# Mutating a minibinder against a CRM domain-containing protein from Metallosphaera

Target sequence: MTPETRRNLKDVIAEGAEIRIGKRGLTEGVKEEIRRHLKDHGTVKVKLLDKSLDRGEIPEIVARETESELVEVRGRTFILRRHDSH

Starting binder sequence: SVDEKWAIFKKIALRPMARTKKRKGKLTKKDVKKVVAKMIKAIRIILPSDKEEKIRKELIKRMKELRDEVIAALAAAQ

The two are predicted to dock like this:
């Protein structure tokens, strides 16, 4: 169990750092960047840059593709959290 | 696996269709086509690499089949 699993969602939002999914999509590079942030901090902020992406469905898919949990959607930005399981 | 990914994409595709039916009182052929078009774009963006080509094409194929199934079901309910 790590300290990151108890992080307040406000703390993630206040950090301001975000990983962006643009025209090239959820590339291996973007997935690795997301996974690295999850490993290091327990949470990560992600933004959908492509206007064709549905903000209602895409965040859940991204969470699945990165083996993470979707915890909040605000506009085109969403928060992922590392799973707590051991 | 393709089947595990399909289960997820199918679930998420059906959700906005259900939401539209609740909001408007009915689900139309145009509504279904719109949702499926958005999901196909999402599949391409989420699985963009060349090594994912086979899985991506299969998921798109299944999404088109889902579209046709839902439209057929709507026509049968008239």
């Amino acid at each position: 169990m790590t300290p990151e699993t108890r992080r307040n969602l406000k703390d993630v939002i206040a950090e301001g750092a975000e990983i962006r999914i643009g025209k090239r999509g959820l590339t291996e590079g973007v997935k690795e960047e997301i996974r690295r942030h999850l490993k290091d901090h327990g949470t990560v902020k992600v933004k959908l840059l492509d206007k064709s992406l549905d903000r209602g469905e895409i965040p859940e898919i991204v969470a699945r593709e990165t083996e993470s949990e979707l915890v909040e959607v605000r506009g085109r930005t969403f928060i992922l959290r590392r799973h707590d399981s051991h | 696996s393709v089947d595990e990914k399909w289960a997820i994409f199918k679930k998420i595709a059906l959700r906005p269709m259900a939401r539209t039916k609740k909001r408007k009182g009915k689900l139309t052929k145009k509504d279904v086509k719109k949702v499926v078009a958005k999901m196909i774009k999402a599949i391409r963006i989420i699985l963009p690499s060349d090594k994912e080509e086979k899985i991506r094409k299969e998921l798109i194929k299944r999404m088109k089949e889902l579209r046709d199934e839902v439209i057929a079901a709507l026509a049968a309910a008239q």

All structures here, and all judgments of whether a mutation strengthens, weakens or preserves binding, are computed rather than measured.

## Mutant 1: I12V+K41H

Binder I12, on helix 1, rests against target E57, E60 and I61, while binder K41, on helix 2, only grazes target S52. Against the target, I12V+K41H enters as a large predicted improvement on the starting design.

V12 keeps the contacts with E57 and I61 but leaves E60, which gains a salt bridge to binder K11. H41 hydrogen-bonds to target D50 and S52. The smaller valine may make room for K11, and histidine may fit that polar loop better than a flexible lysine, but their contributions cannot be separated. Both mutations are carried forward as the running best.

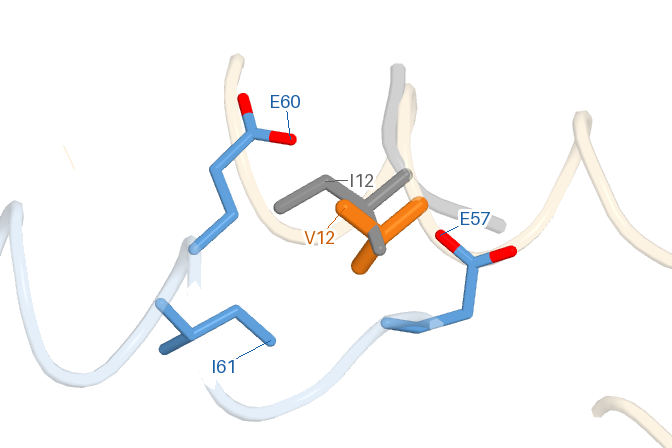
I12V beside target E57, E60 and I61, with the old side chain gray, the new one orange and target residues blue. Each close-up shows one of several predicted models, with close polar atoms joined by dashes; the text counts only contacts that most of the models share.

## Mutant 2: R15Y+A42M

On helix 1, binder R15 forms salt bridges with target E57 and E60. On helix 2, A42 lies just within reach of target L53 and I58. The computed verdict on R15Y+A42M is strongly detrimental.

M42 settles against target D54 and I58, but Y15 finds no lasting partner. Binder K11 also loses target E60, and binder H41 loses target D50. The extra packing probably cannot repay the loss of charge pairing with the glutamates. Neither mutation is kept.

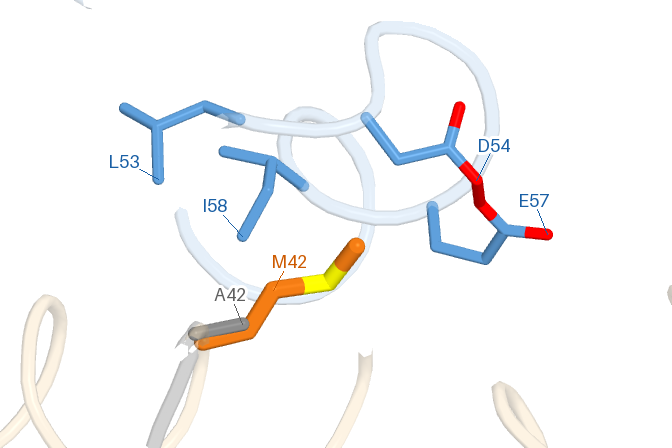
A42M among target L53, D54, E57 and I58.

## Mutant 3: F9H+I45A

Binder F9, on helix 1, leans on target I61. Binder I45, on helix 2, touches target L53 and shares a backbone-to-backbone hydrogen bond with target L26. For binding to the target, F9H+I45A is predicted to be roughly neutral.

All these contacts survive, and binder H41 now also presses against target S52. Histidine presumably stands in for phenylalanine as another flat ring, and a bond between backbones needs no large side chain. The running best is unchanged.

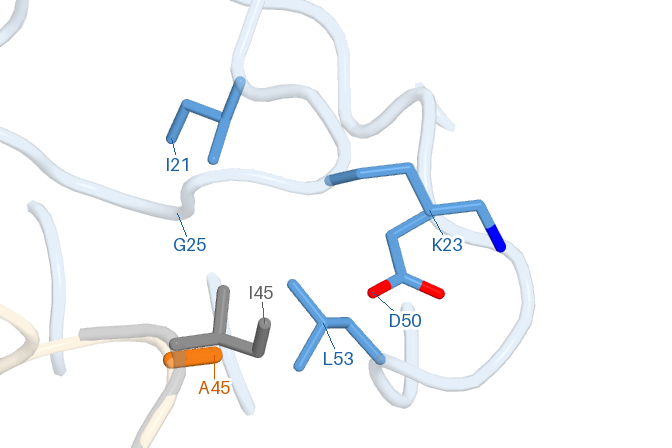
I45A with target I21, K23, G25, D50 and L53.

## Mutant 4: I45L+E52K

Binder I45, next to target L26 and L53, changes together with binder E52, a loop residue that pairs with target K31 but sits near the like charges of E28 and E65. I45L+E52K is expected to lower affinity for the target sharply.

L45 keeps the backbone bond and contacts target G25, D50 and L53, while K52 pairs with target E65 in place of K31. The links from binder K11 to target E60 and from binder H41 to target D50 disappear. These losses may outweigh the new salt bridge, though either mutation could be responsible. Both are dropped.

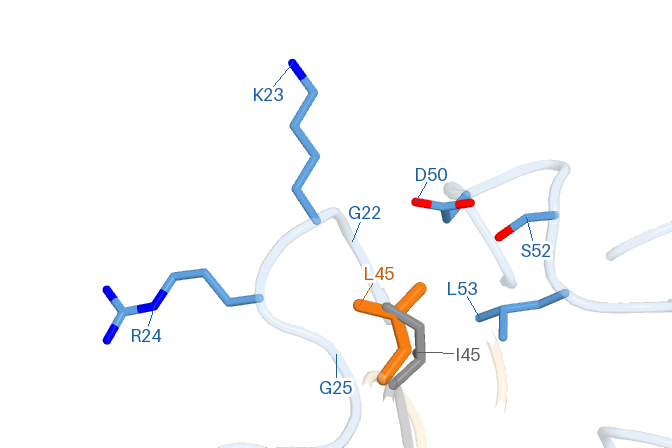
I45L near target K23, G25, D50, S52 and L53.

## Mutant 5: I8L

Binder I8, on helix 1, touches only target R64. Here is the call for I8L: predicted binding is up.

L8 retains R64 and also reaches target E60 and I61. Leucine has the same size as isoleucine but branches one carbon farther from the backbone, which likely spreads it better across this target helix. Even charged residues such as E60 and R64 offer carbon stems to pack against. I8L joins the running best.

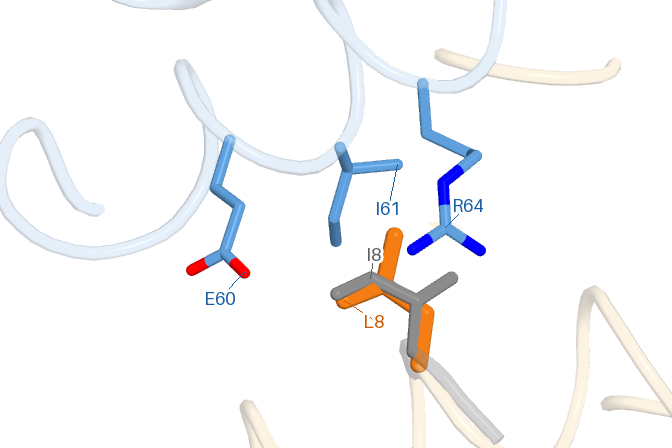
I8L facing target E60, I61 and R64.

## Mutant 6: H41L+L47R

Binder H41 hydrogen-bonds to target D50 and S52, and L47, in the binder loop after helix 2, brushes target E65. Our model suggests that H41L+L47R severely hinders recognition of the target.

The binder can no longer be placed reliably, so there are no new contacts to interpret. A leucine side chain cannot make histidine's hydrogen bonds, which is one plausible cause, but the arginine may contribute too. The running best stands.

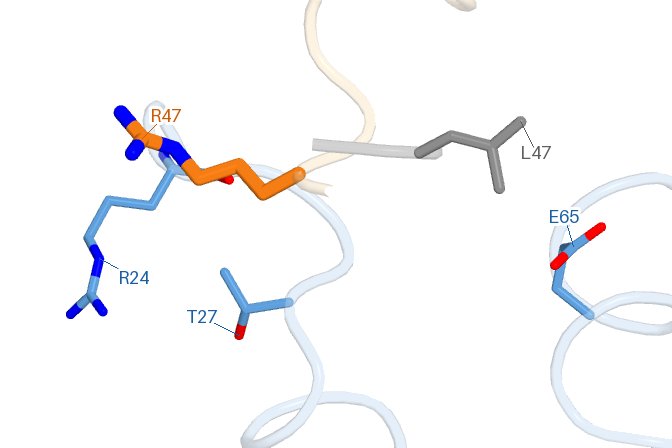
L47R laid onto the earlier design's pose, with target R24, T27 and E65.

## Mutant 7: K5I

Binder K5, early in helix 1, forms a salt bridge with target E65. K5I goes down as a large predicted regression from the running best.

I5 hardly reaches E65, and the bridge from binder K11 to target E60 is lost as well. A short, nonpolar side chain offers a carboxylate no partner, so this single mutation suggests that the reach and positive charge of lysine matter here. K5 stays.

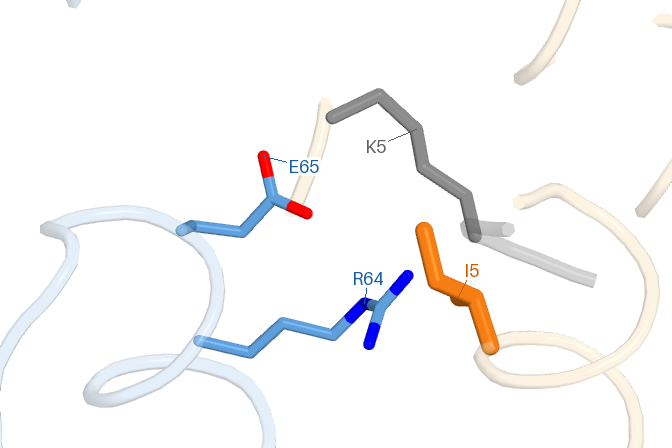
K5I alongside target R64 and E65.

## Mutant 8: I45K+L47F

Binder I45 has its backbone bond to target L26 and its contact with L53, while binder L47 skims target E65. The computed verdict on I45K+L47F is beneficial.

K45 preserves both interactions and adds a salt bridge to target D50, a hydrogen bond to the K23 backbone and contact with G25. F47 lies against E65. Elsewhere, binder H41 gives up D50 and nestles against target S52, while binder R15 and I46 lose packing with target E57 and E65, respectively. Lysine plausibly suits these target loops because its carbon chain packs while its tip finds polar partners, though F47 may also help. Both mutations enter the running best.

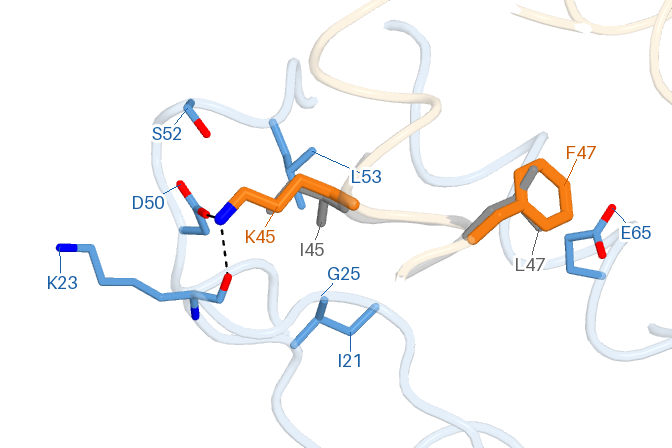
I45K+L47F with target K23, G25, D50, L53 and E65.

## Mutant 9: F9R

The ring of binder F9 sits against target I61. For binding to the target, F9R is predicted to be highly detrimental.

No dependable model of the complex emerges. Since histidine was tolerated here in mutant 3, the likely difficulty is replacing a ring with a long, charged side chain beside a hydrophobic residue, where its charge would be poorly solvated. F9 is retained.

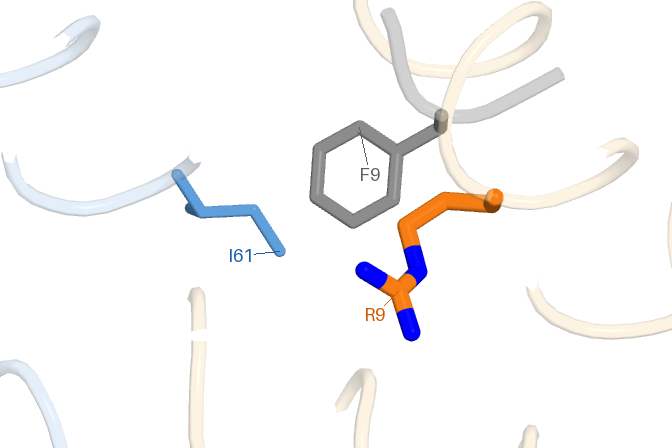
F9R next to target I61.

## Mutant 10: E4Q

Binder E4, on helix 1, meets target R64 through a hydrogen bond involving the backbone. E4Q is expected to leave affinity for the target essentially intact.

Q4 makes only glancing contact with R64. Apparently neither the hydrogen bond nor the negative charge contributes much, a reminder that a visible contact can be dispensable. The running best keeps E4.

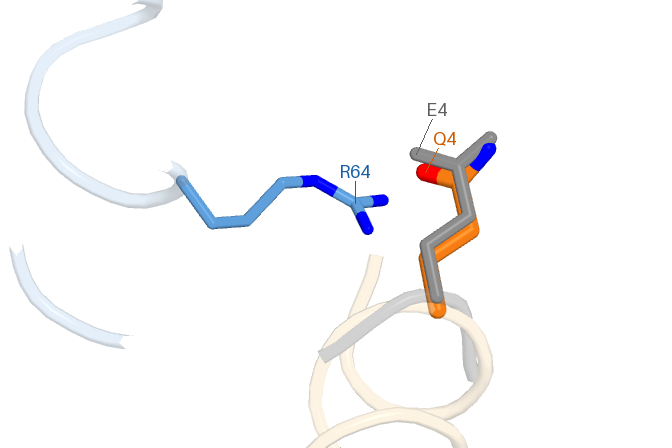
E4Q beside target R64.

## Mutant 11: K5V+R19K

Both residues form salt bridges from binder helix 1, K5 to target E65 and R19 to target E57. The call for K5V+R19K is that predicted binding is far down.

V5 scarcely meets target R64 and E65, and K19 holds no stable contact despite keeping its charge. The loss at position 5 echoes K5I and could suffice to explain the result, so the cost of R19K alone is unknown. Neither is adopted.

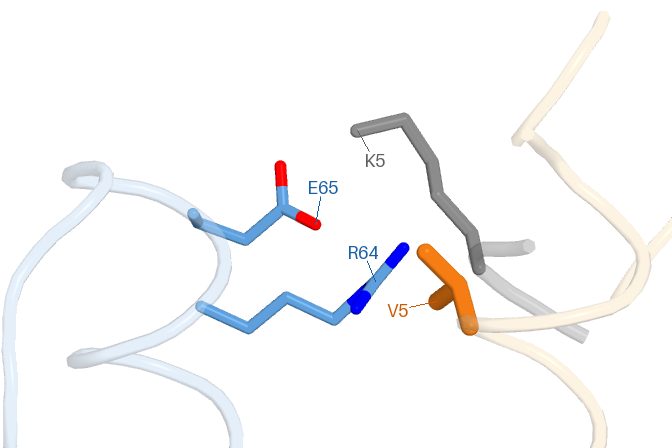
K5V with target R64 and E65.

## Mutant 12: E4F+F9H

Binder E4 has its hydrogen bond to target R64, and binder F9 covers target I61. Our model suggests that E4F+F9H greatly impairs recognition of the target.

The binder's placement is too uncertain for contacts to explain why. The earlier tolerance of F9H casts suspicion on the bulky F4, but that was in a different background, before I8L and other changes. Either mutation or their combination could be at fault, and both are set aside.

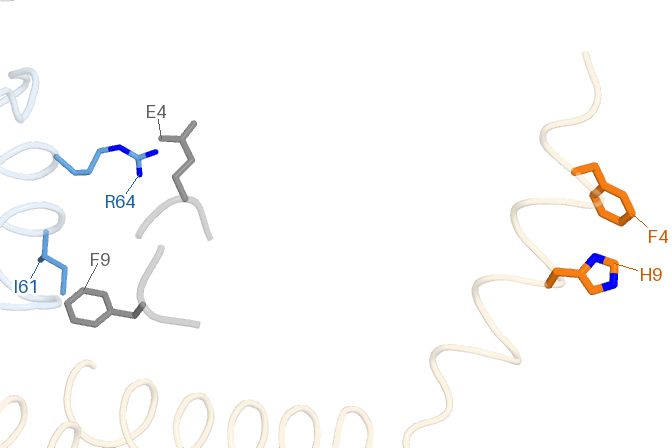
E4F+F9H laid onto the earlier design's pose, with target I61 and R64.

## Mutant 13: K45G+F47Y

Binder K45 engages target K23, G25, L26, D50 and L53, and binder F47 rests on target E65. K45G+F47Y registers as a predicted regression from the running best.

G45 keeps only the backbone bond to L26. Y47 stays against E65 and adds a hydrogen bond to it, and binder I46 regains contact there. Those gains probably fall short of replacing the lysine's interactions, and glycine may also loosen the helix. K45 and F47 remain.

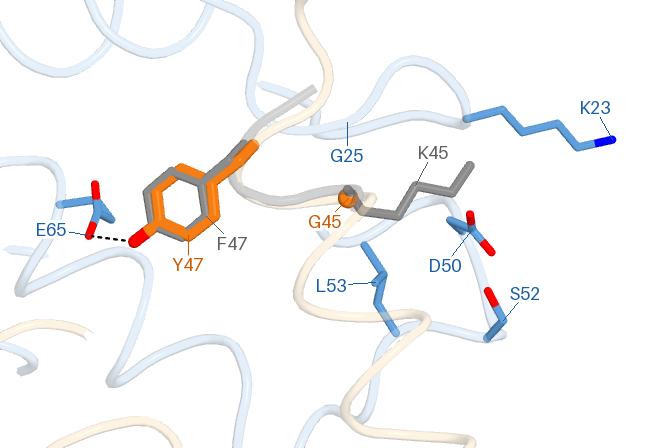
K45G+F47Y with target K23, G25, D50, S52, L53 and E65.

## Mutant 14: K45L+I46S

Binder K45, the partner of target D50 and the K23 backbone, changes along with its neighbor I46, which nestles against target L26 and I61. The modelled verdict on K45L+I46S is heavily detrimental.

L45 holds on to target G25, L26 and L53 but lacks lysine's polar links. S46 makes a backbone hydrogen bond with target K31 and abandons both hydrophobic contacts. Serine is likely too small and polar for that patch, though leucine at 45 also appeared in mutant 4 and may share the blame. The pair is discarded.

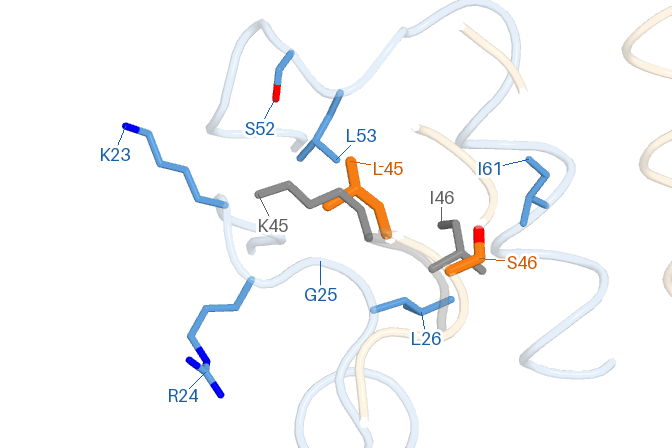
K45L+I46S among target K23, G25, L26, L53 and I61.

## Mutant 15: L8Y

Binder L8 spans target E60, I61 and R64. For binding to the target, L8Y is computed to be detrimental.

Y8 still touches R64 and hydrogen-bonds to target E65, but it loses E60 and I61. Isoleucine missed those same two residues, which suggests that a snug fit across them is worth more than an added hydrogen bond. L8 stays.

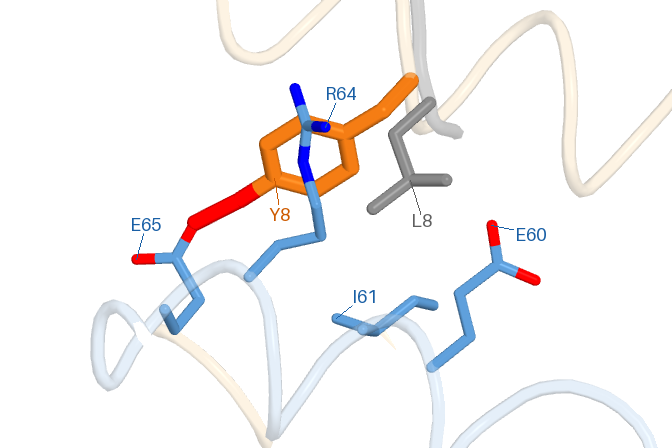
L8Y facing target E60, I61, R64 and E65.

## Mutant 16: P16Q+F47L

Binder P16, in helix 1, has only slight contact with target E57, while binder F47 lies on target E65. P16Q+F47L is expected to leave affinity about where it was.

Q16 packs against E57 and hydrogen-bonds to it and to target D54, whereas L47 merely grazes target K31 and E65. Binder I46 regains E65, and binder E52 comes near that like charge. Gains and losses may cancel, or both mutations may matter little. Neither is carried forward.

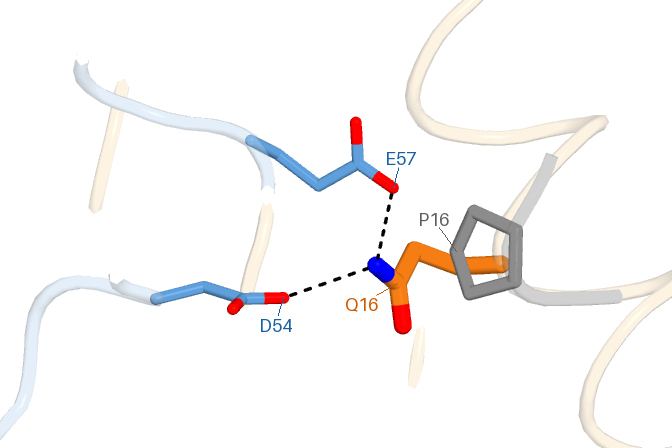
P16Q beside target D54 and E57.

## The overall best design

The best design in the series is mutant 8, which carries I8L+I12V+K41H+I45K+L47F. It is predicted to bind far better than the start, and its interface is modelled with confidence.

Final binder sequence: SVDEKWALFKKVALRPMARTKKRKGKLTKKDVKKVVAKMIHAIRKIFPSDKEEKIRKELIKRMKELRDEVIAALAAAQ

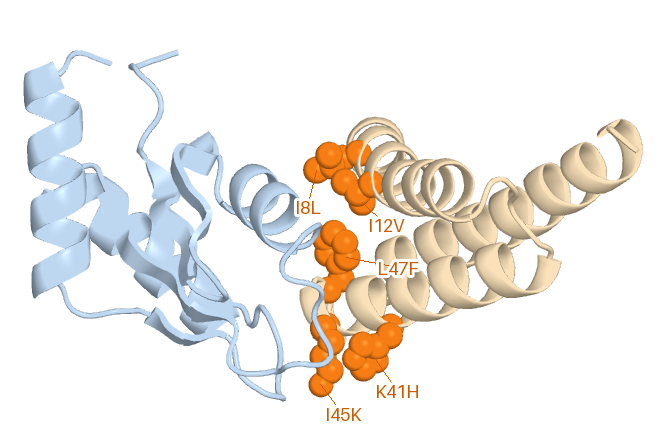
The whole final complex, with the target pale blue, the binder pale orange and side chains that differ from the start as orange spheres.

## What this target wants from a binder

The predictions favor a well-fitted hydrophobic center around target I61 and L26, built from binder L8, F9, V12 and I46. Shape counts: leucine does better at position 8 than either isoleucine or tyrosine.

Around that center, they favor positive side chains on helix 1 facing the target's glutamates. The clearest case is binder K5 with target E65. Binder K11, R15 and R19 supply further bridges to target E57 or E60, although none is tested alone.

At the target's loops, the favored design uses side chains that both pack and make polar bonds: binder H41 at target S52, and binder K45 at target D50 and K23, with its backbone bonded to L26. Binder P48 rests on target L26 and T27, and binder E52 pairs with target K31. Positions 4, 16 and 47 of the binder appear to allow some variation.

The predictions argue against nonpolar replacements for binder K5, arginine at 9 and tyrosine at 8. Less directly, because the evidence comes from paired mutations, they also discourage removing the charge at 15, placing leucine at 41 or 45, and putting a small polar residue at 46.